Substitutions in a minibinder against a Chloroflexota DUF3368 protein

An arginine stands out at this site on the target, a DUF3368 domain-containing protein from Chloroflexota. It projects from a helix, and the starting minibinder meets it with both acidic and hydrophobic side chains. The structures and all effects on binding described here are computational predictions, not measurements.

Target sequence: MSAVSNASPLIALARIGRFTLLHDLFDYILVPVAVWQEVVAQGTDRPGSAECEAAADAGWLECQAIQDTWAATLLQAHLGPGESEVIVLARESSAEWLLMDDDLGRAYALRLGLPVKGTVGILVAASHAGLIQDLQEALDALRLEGFRISDHLYSRVLREARHAGLG

Starting binder: QRERFTFLDYAAKNDPEALEFYERNGGAIVIIVEDLRSVLTPEQFASLDIPPDAEAVDLDDLDFSDFSDETLQRIADKLLGR

In silico complex, binder last:
């Protein structure tokens, strides 16, 4: 299962010490150049930088340039460079998932029929797969690090986890 | 506090395809604000209290308690391209 990731899920999972969930869930991760620049080149010594470099060295994460730069330019009328390139790269690579937290970027991806997960969705999938033992603890760690999770989403996700016997 | 009525509450009862869309996309559904505006009256849209600079919103963050099933179905149809 392959995915193309924006910066926010990479950084958020790194901040809570759970970056390797990306490997466990999505065998192979692609990031476009704009995302690599943001997380690694411009993010030296911040969360996600060392993790992305180690994943690339280990062979399960790859920085890949988009080919259709015109499509990315058109999307940049509404989206940041990272979000725009993630959408284009996901189309070009036929990735099974886009990983993105930005609401507008997610909405454009969904309008284009591209399957999307955010950081919360990654944690939910990890919990369902038995990769994390305490979903509430992981969500609380995200919030402590400044990641916005609405009270409604928080409660719904935990209620659904309890019904599945994972909570 | 009063419990909200969300789009997902509507979808779970009335639109299994919309519920499946939510589940497939990791438990959150975001919509472009202009798409949402296109199926609502100005008064209905104003009632949702969406920040004026927002271009997208998570439907699960919105309270639809005062919306008819007909209006909620229009939102679902817009979301799914029907």

That arginine is R156. It forms salt bridges with binder D9 and D60 and lies against binder L8 and Y22, while nearby H152 hydrogen-bonds to binder R4 and D60. On another target helix, the binder's first strand places V30 against D103, R106 and A107, and I32 against A107, Y108 and R111. Binder E55 and A56 cover L104, and D35 pairs with R111.

The binder has 82 residues, so higher numbers always belong to the target. Each step makes substitutions in the best design so far and is compared with it.

1. I32E with D61N gives a much poorer predicted binder, and both are dropped. No reliable complex emerges, so the new contacts are unknown. Loop residue D61 only grazes S150, whereas I32 rests on A107, Y108 and R111. Placing a charge on that largely nonpolar surface is the likelier problem, even with an arginine nearby, but the substitutions are not separated.

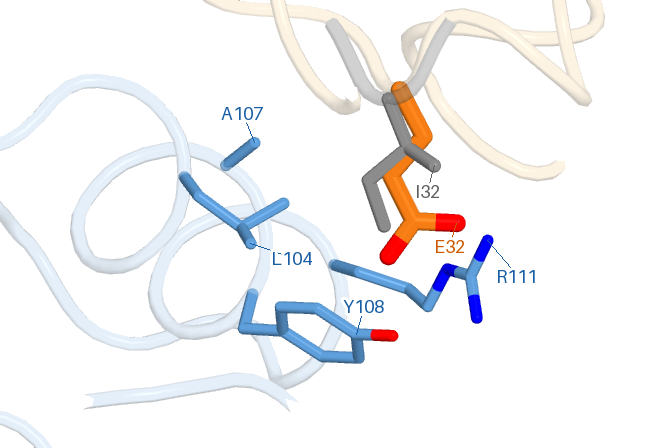
I32E laid onto the earlier pose, with the old side chain gray, the new one orange, and target L104, A107, Y108 and R111 blue. These views use one predicted model apiece and draw its polar contacts as dashes; only those that persist from model to model count as bonds in the text.

2. L8Y with I32F improves predicted binding, and both are kept. In the binder's first helix, Y8 retains the packing on R156, and its hydroxyl can now hydrogen-bond to E160. F32 keeps the isoleucine's partners and also reaches L104, although binder F21 leaves L110. The longer reach of either aromatic could account for the gain.

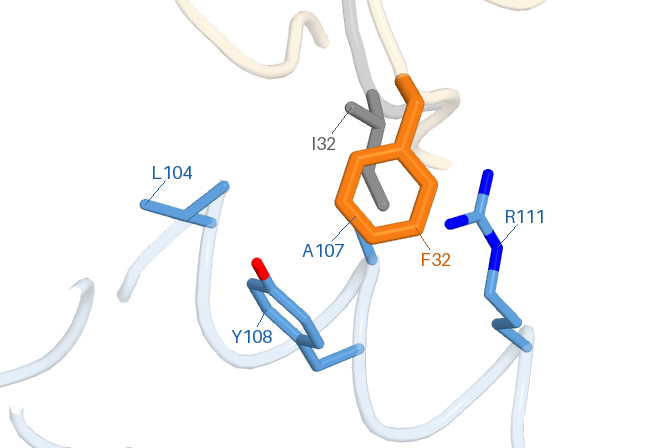
I32F beside target L104, A107, Y108 and R111.

3. R24G with D61L is predicted to be deleterious and is not kept. In the second helix, R24 only brushes W97 and P115, and glycine gains a backbone hydrogen bond to K117. However, D61 now has a salt bridge to R148, which leucine cannot make, and F32 slips off L104. These losses, or glycine's low helix propensity, may outweigh the new bond.

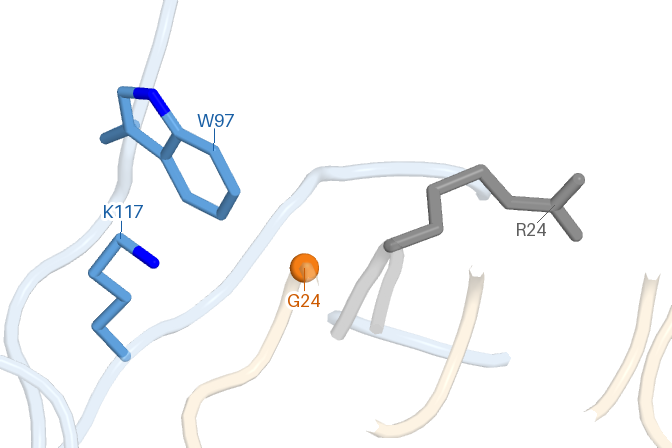
R24G with target W97 and K117.

4. V30M with A56R sharply reduces predicted binding, so neither stays. The variant has no dependable placement. Both original residues are small and sit on strands against the target helix, V30 at D103, R106 and A107, and A56 at L104. Longer side chains may simply not fit.

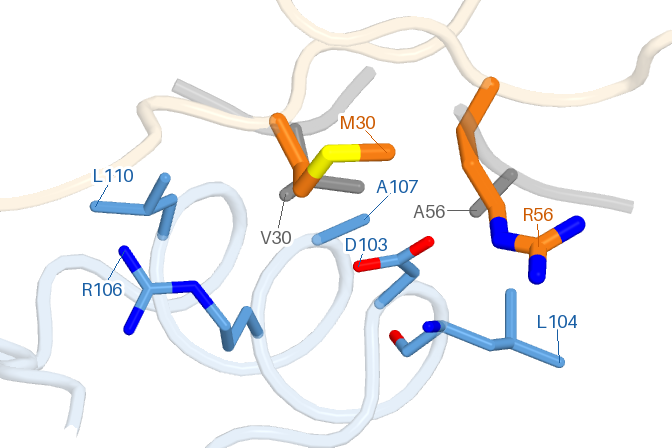
V30M and A56R near target D103, L104, R106, A107 and L110.

5. Y8E alone makes a poorer predicted binder, and tyrosine stays. Glutamate still packs on R156 and even forms a salt bridge with it, but the hydrogen bond to E160 gives way to a close approach of like charges. That repulsion plausibly costs more than the bridge provides.

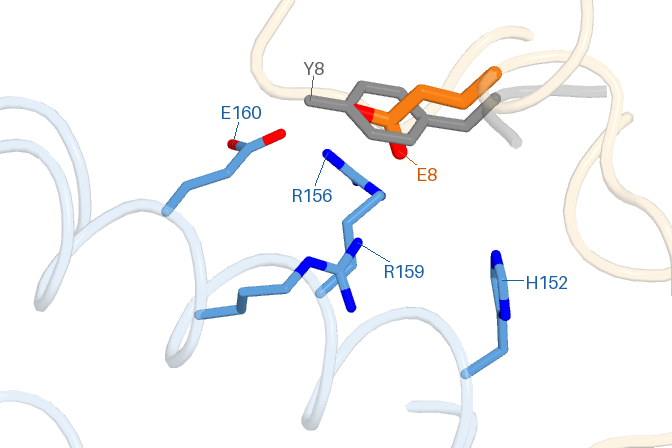
Y8E among target H152, R156, R159 and E160.

6. With I29Y and F32L, predicted binding is reduced, and the pair is discarded. Loop position 29 makes no lasting target contact with either side chain. L32 keeps A107, Y108 and R111 but misses L104, and binder G27 loses its backbone hydrogen bond to R156. Leucine's shorter reach may matter, though an indirect effect of Y29 is also possible.

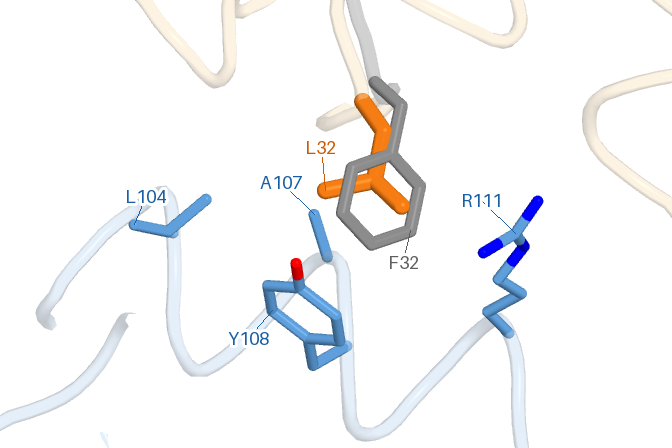
F32L against target L104, A107, Y108 and R111.

7. Y8K with D60N is predicted to be strongly deleterious and is set aside. The complex is too uncertain to read, but both original residues engage R156. Asparagine removes the charge behind D60's salt bridge, and lysine would put a positive charge beside the arginine, so either could be responsible.

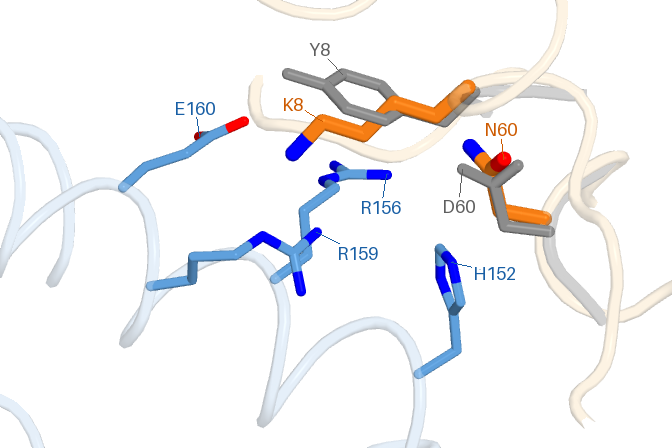
D60N and Y8K overlaid on the earlier pose, with target H152, R156, R159 and E160.

8. F32M yields a better predicted binder and is carried forward. Methionine touches L104, A107, Y108 and R111, just as phenylalanine does. Elsewhere, binder F21 and L79 gain packing on L110, while N25 leaves L110 and V30 leaves A107. The unchanged partners at position 32 do not explain the gain, but a flexible side chain may let the surfaces settle together better.

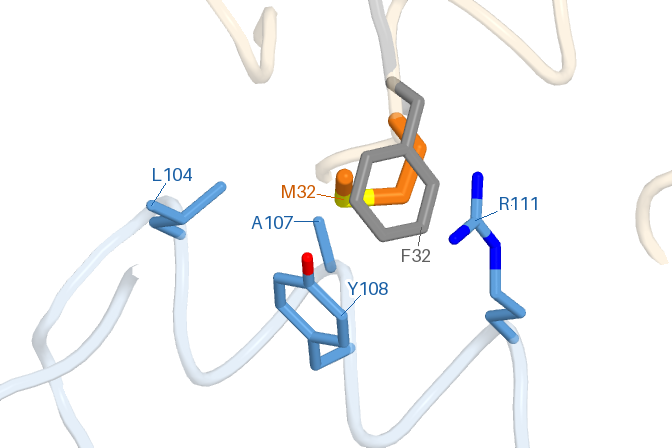
F32M with target L104, A107, Y108 and R111.

9. N25I with V57A is predicted to be beneficial, and both join the best design so far. In the second helix, N25 only skims V116, K117 and G121, whereas I25 packs against V116 and makes a backbone hydrogen bond to K117. Binder R4 gains a hydrogen bond to H152 and V30 regains A107, while M32 leaves R111 and L79 leaves L110. Nonpolar packing at 25 is an attractive explanation, but position 57, on the second strand and without steady target contact, could act through the fold.

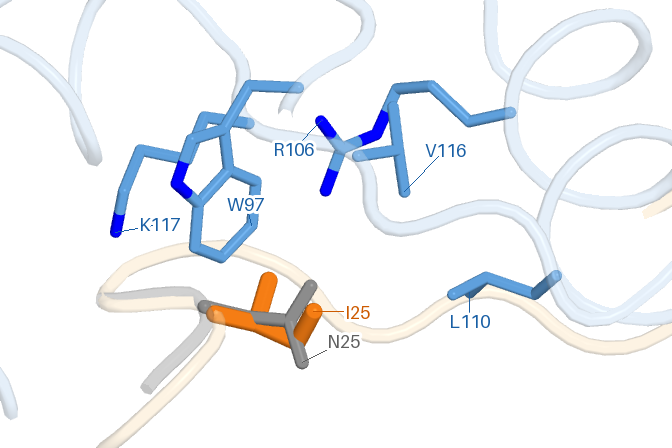
N25I near target W97, R106, L110, V116 and K117.

10. V30S with M32F greatly reduces predicted binding and is rejected. S30 hardly reaches D103 and A107, and F32 has no stable target contact. Binder R4 also loses H152, and Y8 its packing on E160. The first strand appears to lose its seat, with effects across the interface.

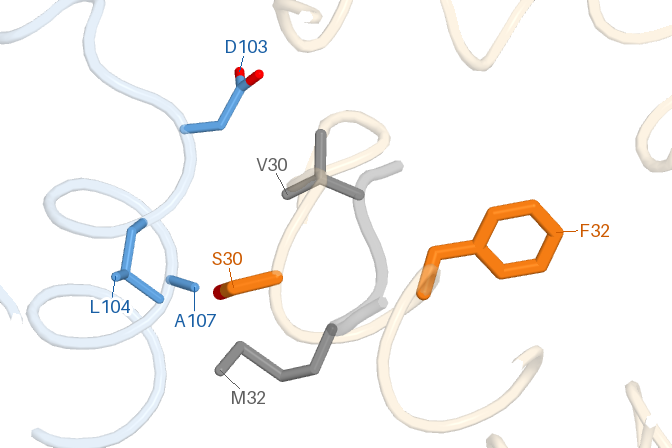
V30S and M32F by target D103, L104 and A107, with the old binder laid onto the new pose.

11. M32F with E55K produces a far poorer predicted binder, and neither is retained. No trustworthy pose is found. M32 and loop residue E55 both lie against L104, so the pair may disturb that patch. The charge reversal could also be unwelcome on an arginine-rich target face.

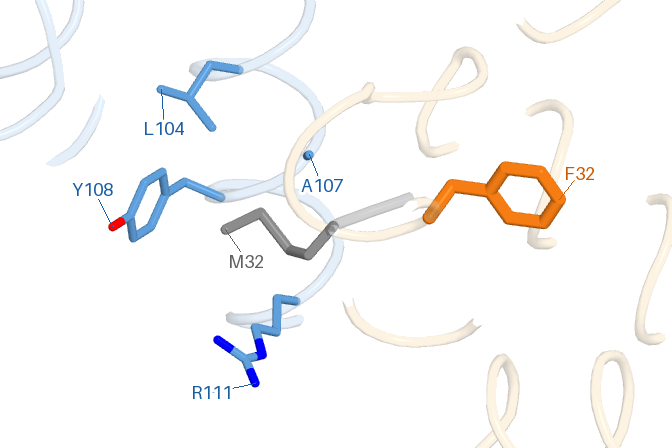
M32F overlaid on the earlier pose, with target L104, A107, Y108 and R111.

12. I25N with V30S is predicted to be highly deleterious, and both are dropped. N25 hydrogen-bonds to the V116 backbone, and S30 to D103 and R106, but packing on V116, R106 and A107 is lost. Binder Y22 leaves R156, R24 leaves W97, and D58 comes close to the like-charged D103. The new hydrogen bonds seem a poor trade for nonpolar contact, perhaps because polar groups must shed water to form them.

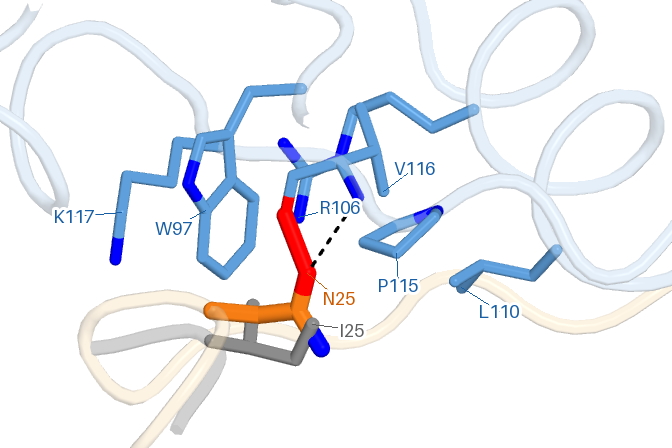
I25N among target W97, R106, L110, P115, V116 and K117.

13. After M32F with D63S, predicted binding falls steeply, so the best design so far stands. The variant cannot be placed with confidence. Phenylalanine reverses the favorable change of step 8, but loop residue D63 has no consistent target contact, and the contacts do not explain so large a drop.

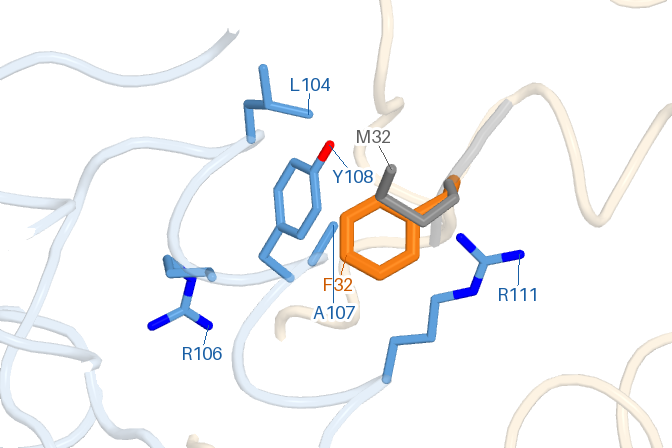
M32F superposed on the earlier pose, near target L104, R106, A107, Y108 and R111.

14. I25N with M32F gives a poorer predicted binder and is not adopted. N25 makes only glancing contacts around V116, while F32 packs on L104, A107, Y108 and R111. Each undoes a substitution kept earlier. Since phenylalanine can still sit on this patch, the larger losses in steps 10, 11 and 13 probably involve the substitutions that accompany it.

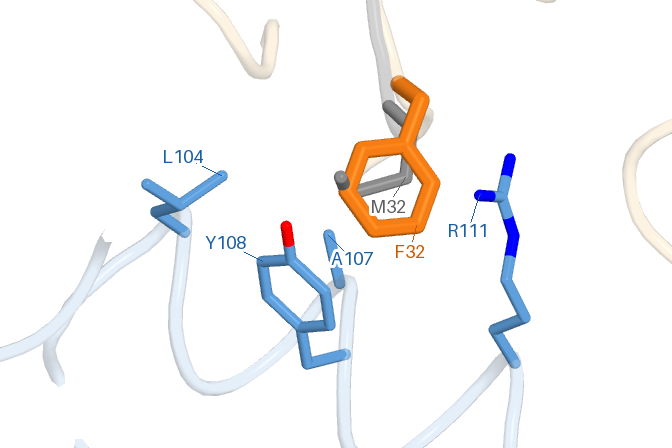
M32F facing target L104, A107, Y108 and R111.

15. A28S on its own reduces predicted binding, and alanine stays. This loop residue keeps its backbone hydrogen bond to R106, and serine adds a side-chain bond to R106 and packing on L153. Yet I25 loses its packing on V116, and V30 on R106 and A107. Accommodating the hydroxyl may shift the loop and unseat the hydrophobic residues on either side.

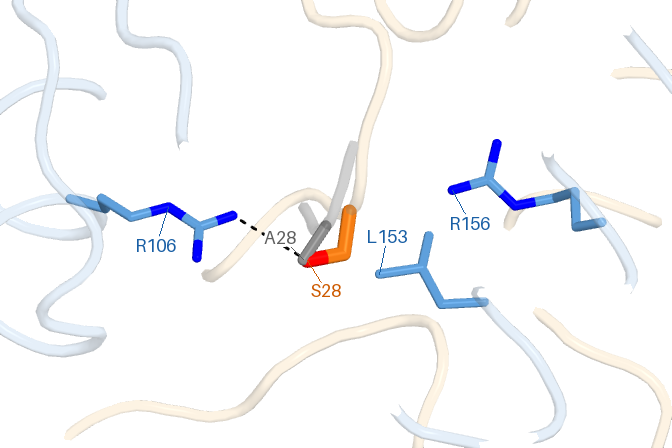
A28S with target R106, L153 and R156.

16. I25N with A28S is predicted to be strongly deleterious and is discarded. S28 makes just the backbone bond to R106, and N25 only brushes its surroundings. Binder Y8, Y22 and R24 lose packing on E160, R156 and W97, respectively, and D58 nears D103. The drop exceeds that of A28S alone, which suggests that I25 helps hold this region in place.

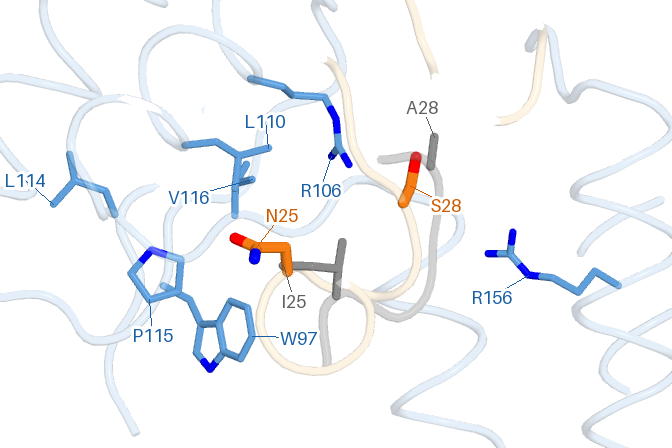
I25N and A28S amid target residues including W97, R106, L110, V116 and R156.

17. A28Y with V30G makes a much poorer predicted binder, and neither is kept. There is no credible complex to inspect. Tyrosine may crowd the loop where it bonds to R106, while glycine removes V30's packing side chain and tends to destabilize strands.

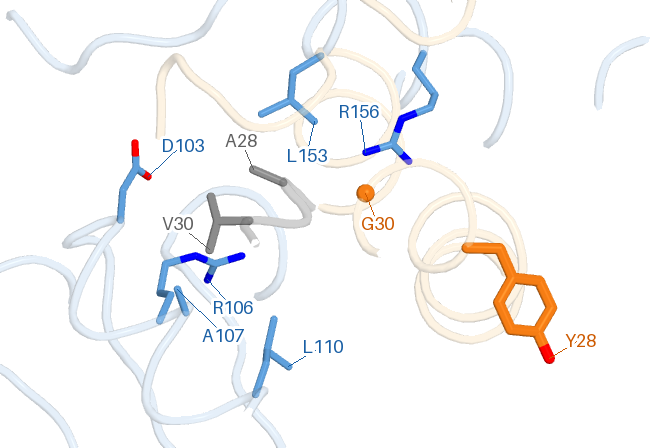
A28Y and V30G on the earlier pose, with target D103, R106, A107, L110, L153 and R156.

18. With E34A and E55K, predicted binding is greatly reduced, and both are rejected. The binder's position is again uncertain. Alanine removes the salt bridge from E34, in the third helix, to R111, and lysine reverses the charge beside L104. Both make the binder less negative, which probably suits this basic surface poorly.

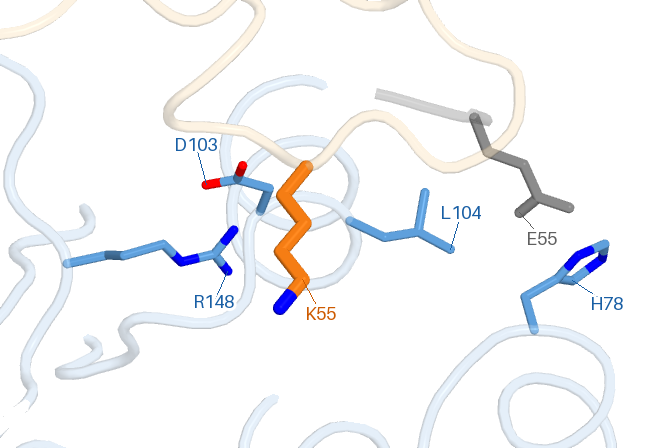
E55K placed on the earlier pose, with target H78, D103, L104 and R148.

The best design overall comes from step 9 and carries L8Y, N25I, I32M and V57A. It is a far better predicted binder than the start, and its interface is modelled with confidence.

Final binder: QRERFTFYDYAAKNDPEALEFYERIGGAIVIMVEDLRSVLTPEQFASLDIPPDAEAADLDDLDFSDFSDETLQRIADKLLGR

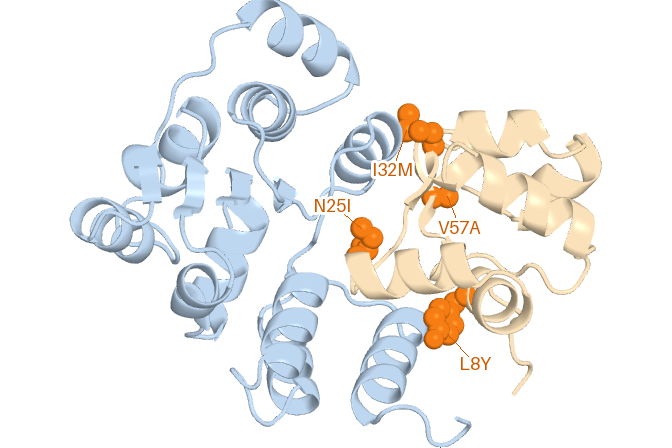
The final complex, with the target pale blue, the binder pale orange, and side chains that differ from the start as orange spheres.

Against the target helix running from D103 to R111, the predictions favor well-fitted nonpolar side chains on the binder: compact valine at 30, flexible methionine at 32 and alanine at 56. Methionine is preferred to phenylalanine in a direct comparison. They also favor isoleucine at 25 against V116, and alanine over serine at 28, where the backbone already bonds to R106. At position 8, tyrosine suits both R156 and E160.

The favored design keeps binder E34 and D35 beside R111, D60 beside R156 and E55 against L104, although none of these acids is tested alone. The changes to avoid, judging mostly from paired substitutions, are removing or reversing the binder's negative charges, putting a charge at 8 or 32, adding bulk at 28, 30 or 56, and trading nonpolar packing at 25 or 30 for hydrogen bonds.